User: The target is a WG repeat-containing protein from Moraxella, possibly just one domain of it, and the binder is a 65-residue minibinder.

Target sequence: MNIKPLIFTRFLLPLSALACEKPKVTGYDDVGCLHNGLAKVEQNGKHRFVDKTGELIVPVQYDWVWYFSEDLASVKQNDTWGFVDKTGEVVIPYRYDDVRGFENGMAKVSLNGEIIFGEPFYIDKTGKRID

Starting binder: MTKEETELFLEMFDAMNNMLDLIEIKLAEDPDFGADIPNTVIQKMIEAMRKNIREMKKEYEKLLQ

Here is the predicted structure of the unmutated complex.
């Protein structure tokens, strides 16, 4: 028995174990993993959210999206960030130069620059500043 | 390169894309995971990695015709 083919196959199998559930869609440059019932998709540098069936939650194309955390996702449009809910409704208006995801009901955001160089502060899930 | 070897590389590229998805999920759920690196910088790094993976997949897909 040739031991080399068995060793080669064994070392490559763990990479295939990183498979995730994805919506069955075509026509996108990238299709992301389903997470909490939604996946991000990308086409021509624009991003959207789809459900498991491939249906768009909104017709809007974003410049960038982050995955949902605590039922809100940060989305980027025209160099500013806001947050949408799982129905695609804009809950926190586009106004920040940089954002982080929600954790413990709070998200770090920045006006007038990135978090490291701007004036970062926290907001709650309604967009109200926490000080 | 054999057809079988080409298909294994394509599976590897798919796994790399899935790993990036898992990293993005972690970054969204645990803001401290990215330390003080701005989200815009992390976004650009992820964009570059996905672009490179996409280009490599296209080259390997040509080998299968």

What is the site like?

Expert: The target offers a hydrophobic stretch (Phe8, Leu12, Leu15, Leu18) and an aromatic cluster (Trp64, Trp66, Tyr67, Trp81), along with charged residues such as Asp30, Lys40, Arg100 and Glu103. The binder meets it with two helices and their connecting loop. All structures and outcomes here are computed rather than measured, each effect reflecting how a model rates the interface.

User: In the binder, loop residue Gly34 grazes target Arg100, while Arg54 in helix 2 lies against target Asp29 and forms salt bridges with Asp30 and Glu42. True or false: Gly34→Asn with Arg54→Ala strengthens binding.

Expert: False; predicted binding gets far weaker, so the starting design remains the baseline. Asn34 makes a backbone hydrogen bond to target Arg100, but Ala54 has no lasting contact. Losing the salt bridges is the likely cost.

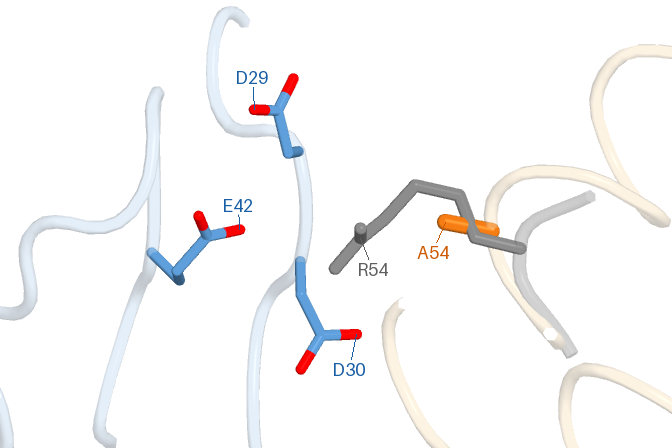
Arg54→Ala near target Asp29, Asp30 and Glu42, with the old side chain gray, the new one orange and target residues blue. Throughout, dashed lines are the polar contacts of just the one model drawn; the text goes by what most predictions agree on, which may be fewer bonds.

User: In binder helix 1, Glu24 pairs with target Lys40 and touches Trp66 and Tyr67, and Glu29 hydrogen-bonds to target His35. Is Glu24→Asp with Glu29→Thr expected to keep, gain or lose binding?

Expert: It is likely to gain binding, and both changes enter the baseline. Asp24 keeps the same partners, Thr29 rests on target Ser69, and binder Asp21 gains a salt bridge to target Lys22. Shorter side chains may seat the helix better, though neither change is tested alone.

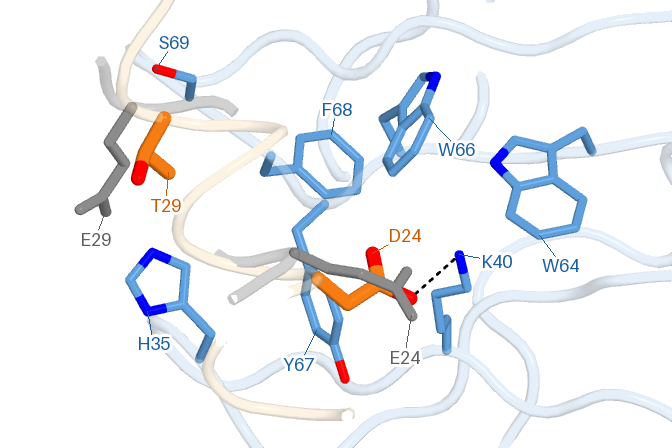
Glu24→Asp and Glu29→Thr with target His35, Lys40, Trp66, Tyr67 and Ser69.

User: In the binder loop, Pro31 touches target Glu103, Ala35 skims target Arg100 and Ile116, and Asp36 also skims that isoleucine. If we introduce Pro31→Lys, Ala35→Trp and Asp36→Trp, should the binder improve?

Expert: No, expect a large decline. Lys31 reaches target Glu103, Met106 and Tyr122, but both tryptophans make only glancing contact. They may disturb the loop without burying their rings.

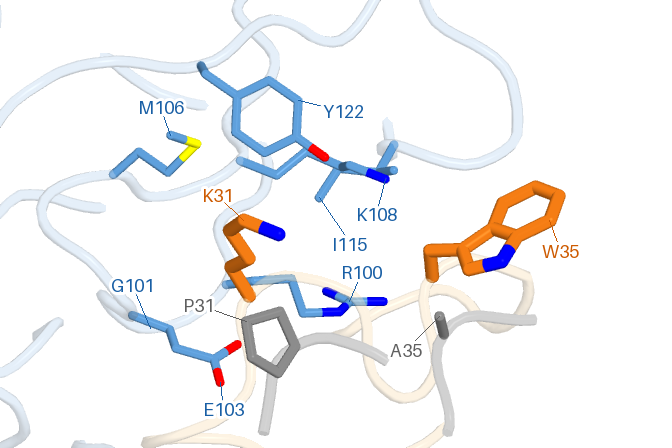
Pro31→Lys and Ala35→Trp with target Arg100, Glu103, Met106, Lys108 and Tyr122.

User: Binder Asp24 pairs with target Lys40, loop residue Pro38 rests on target Ile116 and Phe117, and Ile42 in helix 2 brushes target Trp66 and Arg100. Might a variant with Asp24→Val, Pro38→Ala and Ile42→Glu bind more poorly?

Expert: No; predicted binding is similar, and the baseline stays. Val24 loses the salt bridge but still touches target Trp66 and Tyr67, Ala38 keeps target Ile116, and Glu42 pairs with target Arg100. One salt bridge may offset the other.

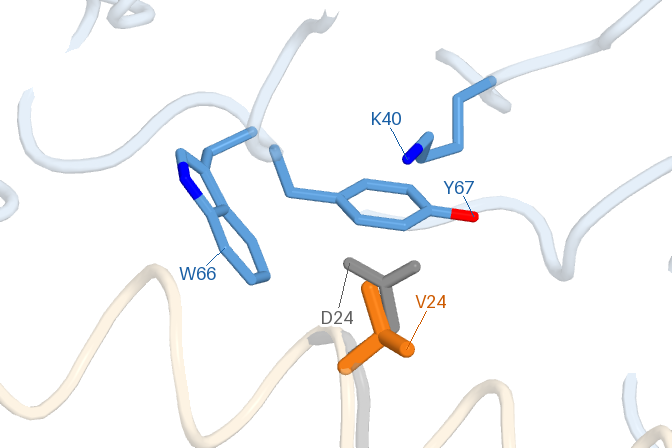
Asp24→Val with target Lys40, Trp66 and Tyr67.

User: With binder Asp24 still on target Lys40, Trp66 and Tyr67, and Pro31 on target Glu103, would you expect Asp24→Leu with Pro31→Arg to help engagement?

Expert: No, it is predicted to hinder engagement. Leu24 keeps the aromatic contacts but loses target Lys40, while Arg31 forms a salt bridge with target Glu103. That pair may not repay the loss of both the old one and proline's rigidity.

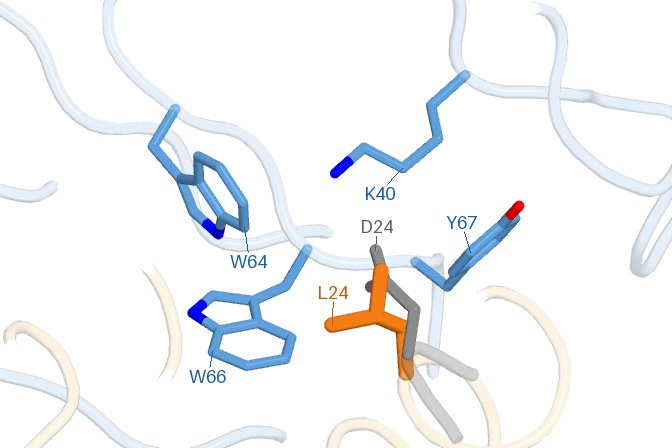
Asp24→Leu with target Lys40, Trp64, Trp66 and Tyr67.

User: Binder Pro38 sits on target Ile116 and Phe117, and Gln43 in helix 2 on target Trp64 and Trp66. Predict the consequence of Pro38→Gly with Gln43→Glu.

Expert: Much weaker engagement is predicted. Glu43 gains a salt bridge to target Lys76 but leaves Trp66, and Gly38 loses the hydrophobic contacts. A looser loop, a charge beside the aromatic cluster, or both could be responsible.

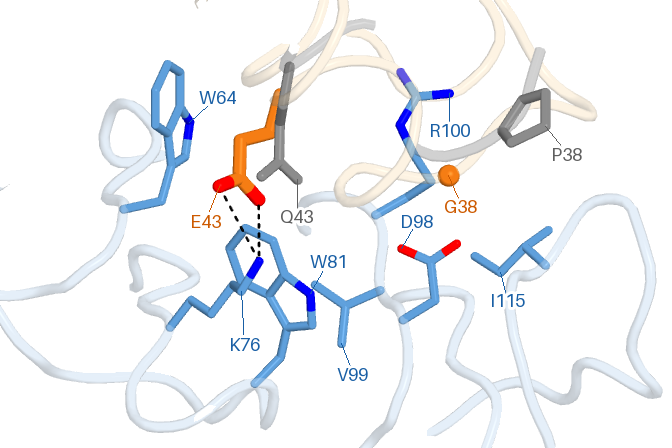
Gln43→Glu and Pro38→Gly with target Trp64, Lys76, Trp81, Asp98 and Arg100.

User: Ile25 in binder helix 1 lies against target His35 and Tyr67, Pro31 meets target Glu103, and Arg54 pairs with target Asp30. True or false: combining Ile25→Gln, Pro31→Lys and Arg54→His strengthens binding.

Expert: False; modelled binding gets far weaker. The binder cannot be placed reliably, so contacts cannot explain the result.

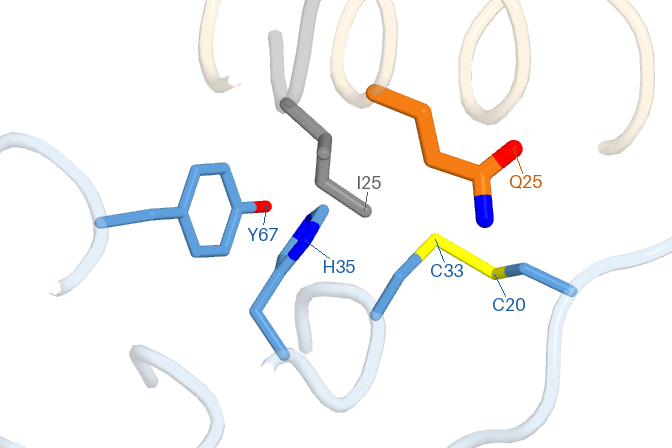
Ile25→Gln with target Cys20, Cys33, His35 and Tyr67.

User: In binder helix 1, Glu11 grazes target Leu12 and Ala15 touches target Leu15. Should Glu11→Lys with Ala15→Phe keep, gain or lose binding?

Expert: It is expected to keep it, leaving the baseline unchanged. Lys11 has no steady partner and Phe15 spans target Leu15 and Leu18, but binder Phe9 and Met19 lose hydrophobic contacts. The gains and losses may cancel.

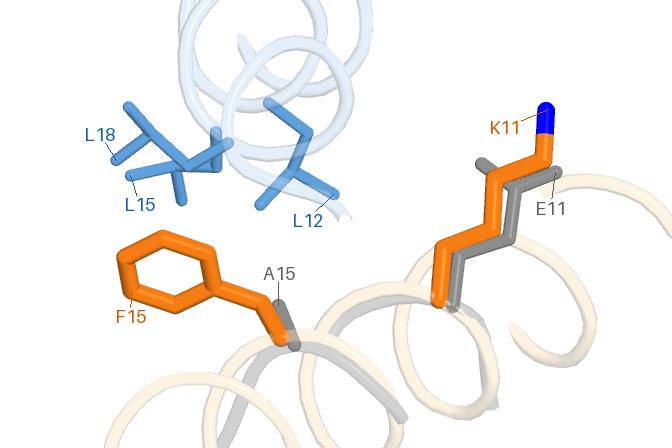
Ala15→Phe and Glu11→Lys with target Leu12, Leu15 and Leu18.

User: Binder Asp24 pairs with target Lys40, Ala28 in helix 1 nestles against target Trp66 and Tyr67, and Arg50 in helix 2 touches target Asp30. If we introduce Asp24→Lys, Ala28→Gly and Arg50→Lys, should we expect improvement?

Expert: No, expect a steep decline. Lys50 forms a salt bridge with target Asp30, but Gly28 hardly reaches the rings and Lys24 sits beside target Lys40. Repulsion between those two lysines is a plausible cause.

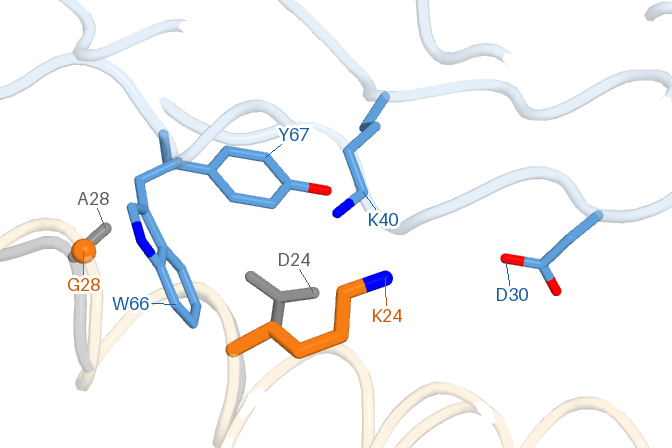
Asp24→Lys and Ala28→Gly with target Asp30, Lys40, Trp66 and Tyr67.

User: In binder helix 1, Leu8 touches target Phe8 and Leu12, and Asn18 touches target Leu18 and hydrogen-bonds to Lys22. Binder Gln43 lies on target Trp64 and Trp66. Might Leu8→Tyr, Asn18→Tyr and Gln43→Met give poorer binding?

Expert: No; the variant is predicted to bind better and becomes the baseline. Tyr8 lies on target Leu12 and Leu15, Tyr18 covers target Leu18, Ala19, Cys20 and Cys33, and Met43 adds target Trp81. Broader nonpolar contact probably helps, though this trial cannot divide the credit.

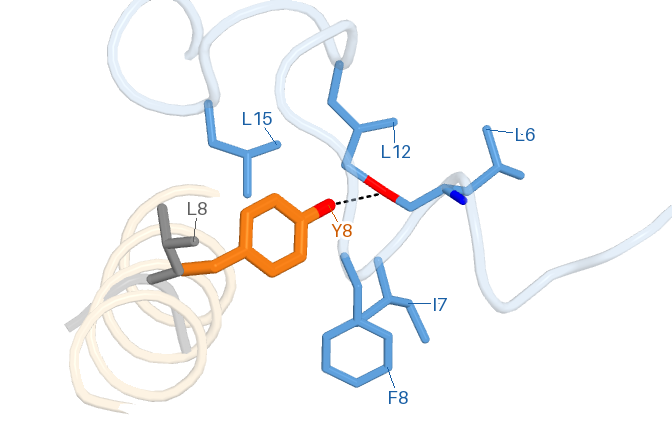
Leu8→Tyr with target Phe8, Leu12 and Leu15.

User: Binder Gly34 skims target Arg100, and Asn39, at the start of helix 2, hydrogen-bonds with target Asp98, Val99 and Glu114. Would you expect Gly34→Ala with Asn39→Val to help?

Expert: No, it is expected to hinder engagement greatly. Ala34 still only skims target Arg100, while Val39 touches target Trp66 and Asp98 without hydrogen bonds. Losing that polar network probably matters, and the loop may also need its glycine.

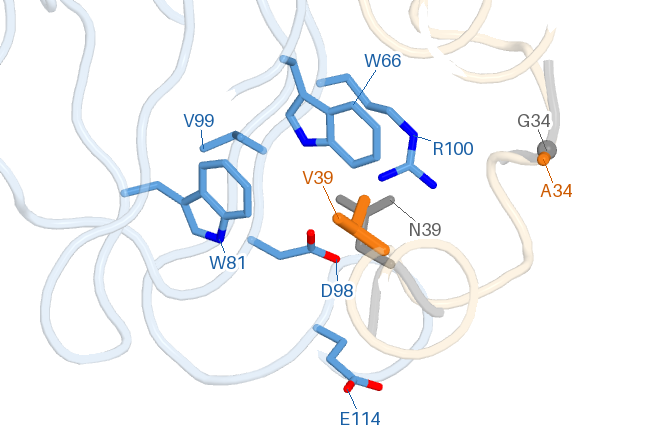
Asn39→Val and Gly34→Ala with target Trp66, Asp98, Val99, Arg100 and Glu114.

User: Binder Ala28 meets target Trp66 and Tyr67, Met43 meets target Trp64, Trp66 and Trp81, and Arg50 meets target Asp30. Predict the consequence of Ala28→Pro, Met43→Phe and Arg50→Pro.

Expert: Probably much weaker engagement. The prediction gives no dependable arrangement to read contacts from. Proline tends to break helices, so placing one in each may damage the fold.

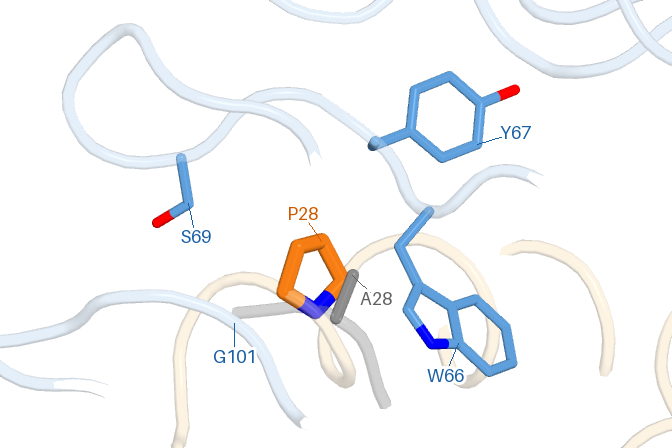
Ala28→Pro with target Trp66, Tyr67, Ser69 and Gly101.

User: Binder Pro31 touches target Glu103, and Arg54 holds target Asp29 and Asp30. True or false: Pro31→Arg with Arg54→Tyr strengthens binding.

Expert: False; computed binding is far weaker. The binder's placement is too uncertain to show why, although earlier trials replacing either residue also decline.

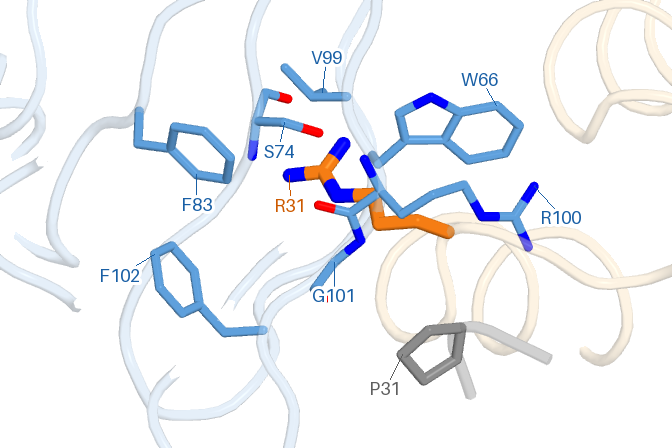
Pro31→Arg, with the variant laid onto the earlier design's pose, near target Trp66, Val99, Arg100 and Phe102.

User: Phe9 in binder helix 1 brushes target Phe8, loop residue Phe33 makes a backbone hydrogen bond to target Arg100, and Arg54 pairs with target Asp30. Should Phe9→Leu, Phe33→Tyr and Arg54→Ile together keep, gain or lose binding?

Expert: They are expected to lose binding. Leu9 and Tyr33 have no stable contact, and Ile54 touches target Asp29 without a salt bridge. Binder Arg50 now pairs with target Asp30, but apparently does not make up for the losses.

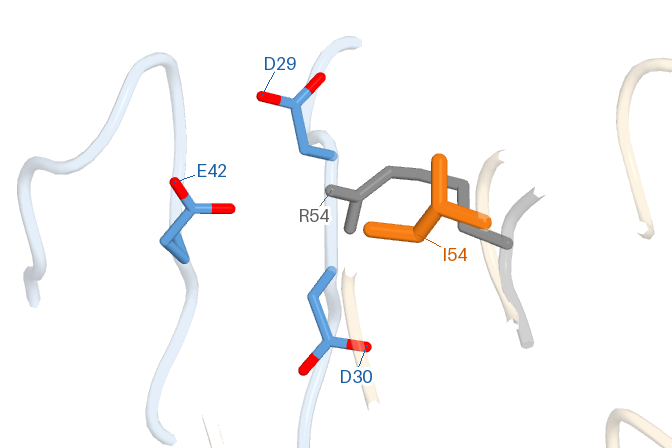
Arg54→Ile with target Asp29, Asp30 and Glu42.

User: In binder helix 1, Glu4 has no regular target contact and Glu11 leans on target Leu15. If we introduce Glu4→Ser and Glu11→Lys, should the binder improve?

Expert: No, expect no meaningful change, so the baseline stands. Ser4 stays free and Lys11 still touches target Leu15, suggesting that charge matters little at either position.

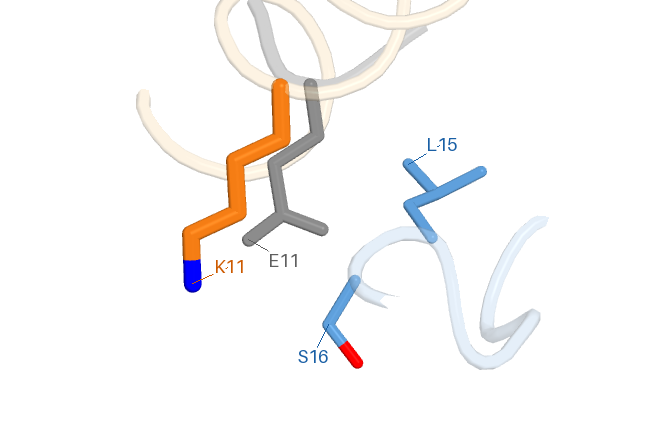
Glu11→Lys with target Leu15 and Ser16.

User: Binder Tyr8 contacts target Leu12 and Leu15, Ala28 contacts target Trp66 and Tyr67, and Ile46 in helix 2 contacts target Trp64 and Trp66. Might Tyr8→Phe, Ala28→Gly and Ile46→Leu give poorer binding?

Expert: No; modelled binding is similar, and the baseline is retained. Binder Phe8 meets the target's Phe8 and Leu15, Leu46 keeps both tryptophans, and Gly28 makes only faint contact. The conservative changes seem to preserve enough packing. Since Gly28 is tolerated here, it probably does not by itself explain the earlier decline alongside Lys24.

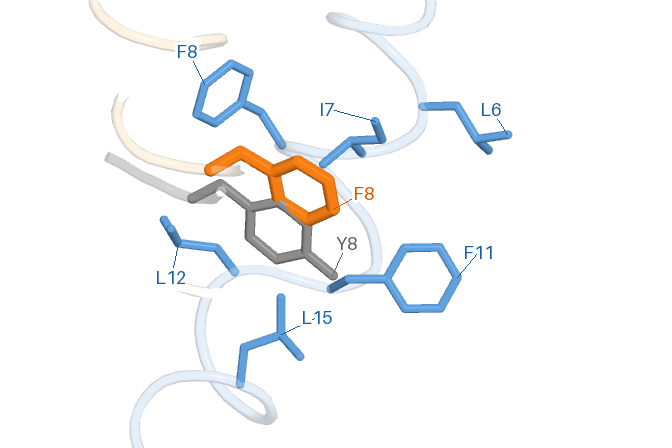
Tyr8→Phe with target Phe8, Phe11, Leu12 and Leu15.

User: Which design is best overall?

Expert: The one carrying Leu8→Tyr, Asn18→Tyr, Glu24→Asp, Glu29→Thr and Gln43→Met. It is predicted to bind better than the start, with a confidently modelled interface.

Final binder: MTKEETEYFLEMFDAMNYMLDLIDIKLATDPDFGADIPNTVIMKMIEAMRKNIREMKKEYEKLLQ

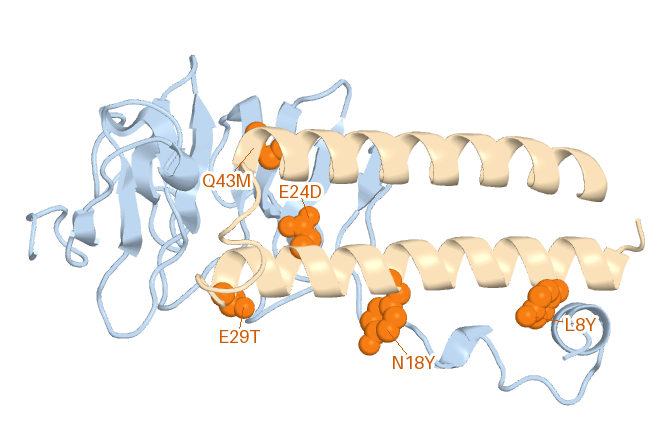
The final complex, with the target pale blue, the binder pale orange and side chains that differ from the start as orange spheres.

User: What does this target want from a binder?

Expert: Every trial combines changes, so lessons about single positions are inferences. The predictions favor aromatic side chains at binder positions 8 and 18 along the target's leucine-rich stretch, and methionine at 43 with isoleucine or leucine at 46 against its tryptophans. Binder Ile25 and a small residue at 28 sit by target Tyr67.

Among polar contacts, they favor binder Asn39 for its hydrogen bonds, the short pair Asp24 and Thr29, and Arg54 beside target Asp30. Every variant replacing Arg54 fares worse, whereas valine at 24 is tolerated in a variant that also carries Glu42.

In the binder loop, they favor keeping Pro31 and Gly34, with proline or alanine at 38. They argue against a positive charge facing target Lys40, prolines within the helices, and bulky loop residues with little target surface to cover.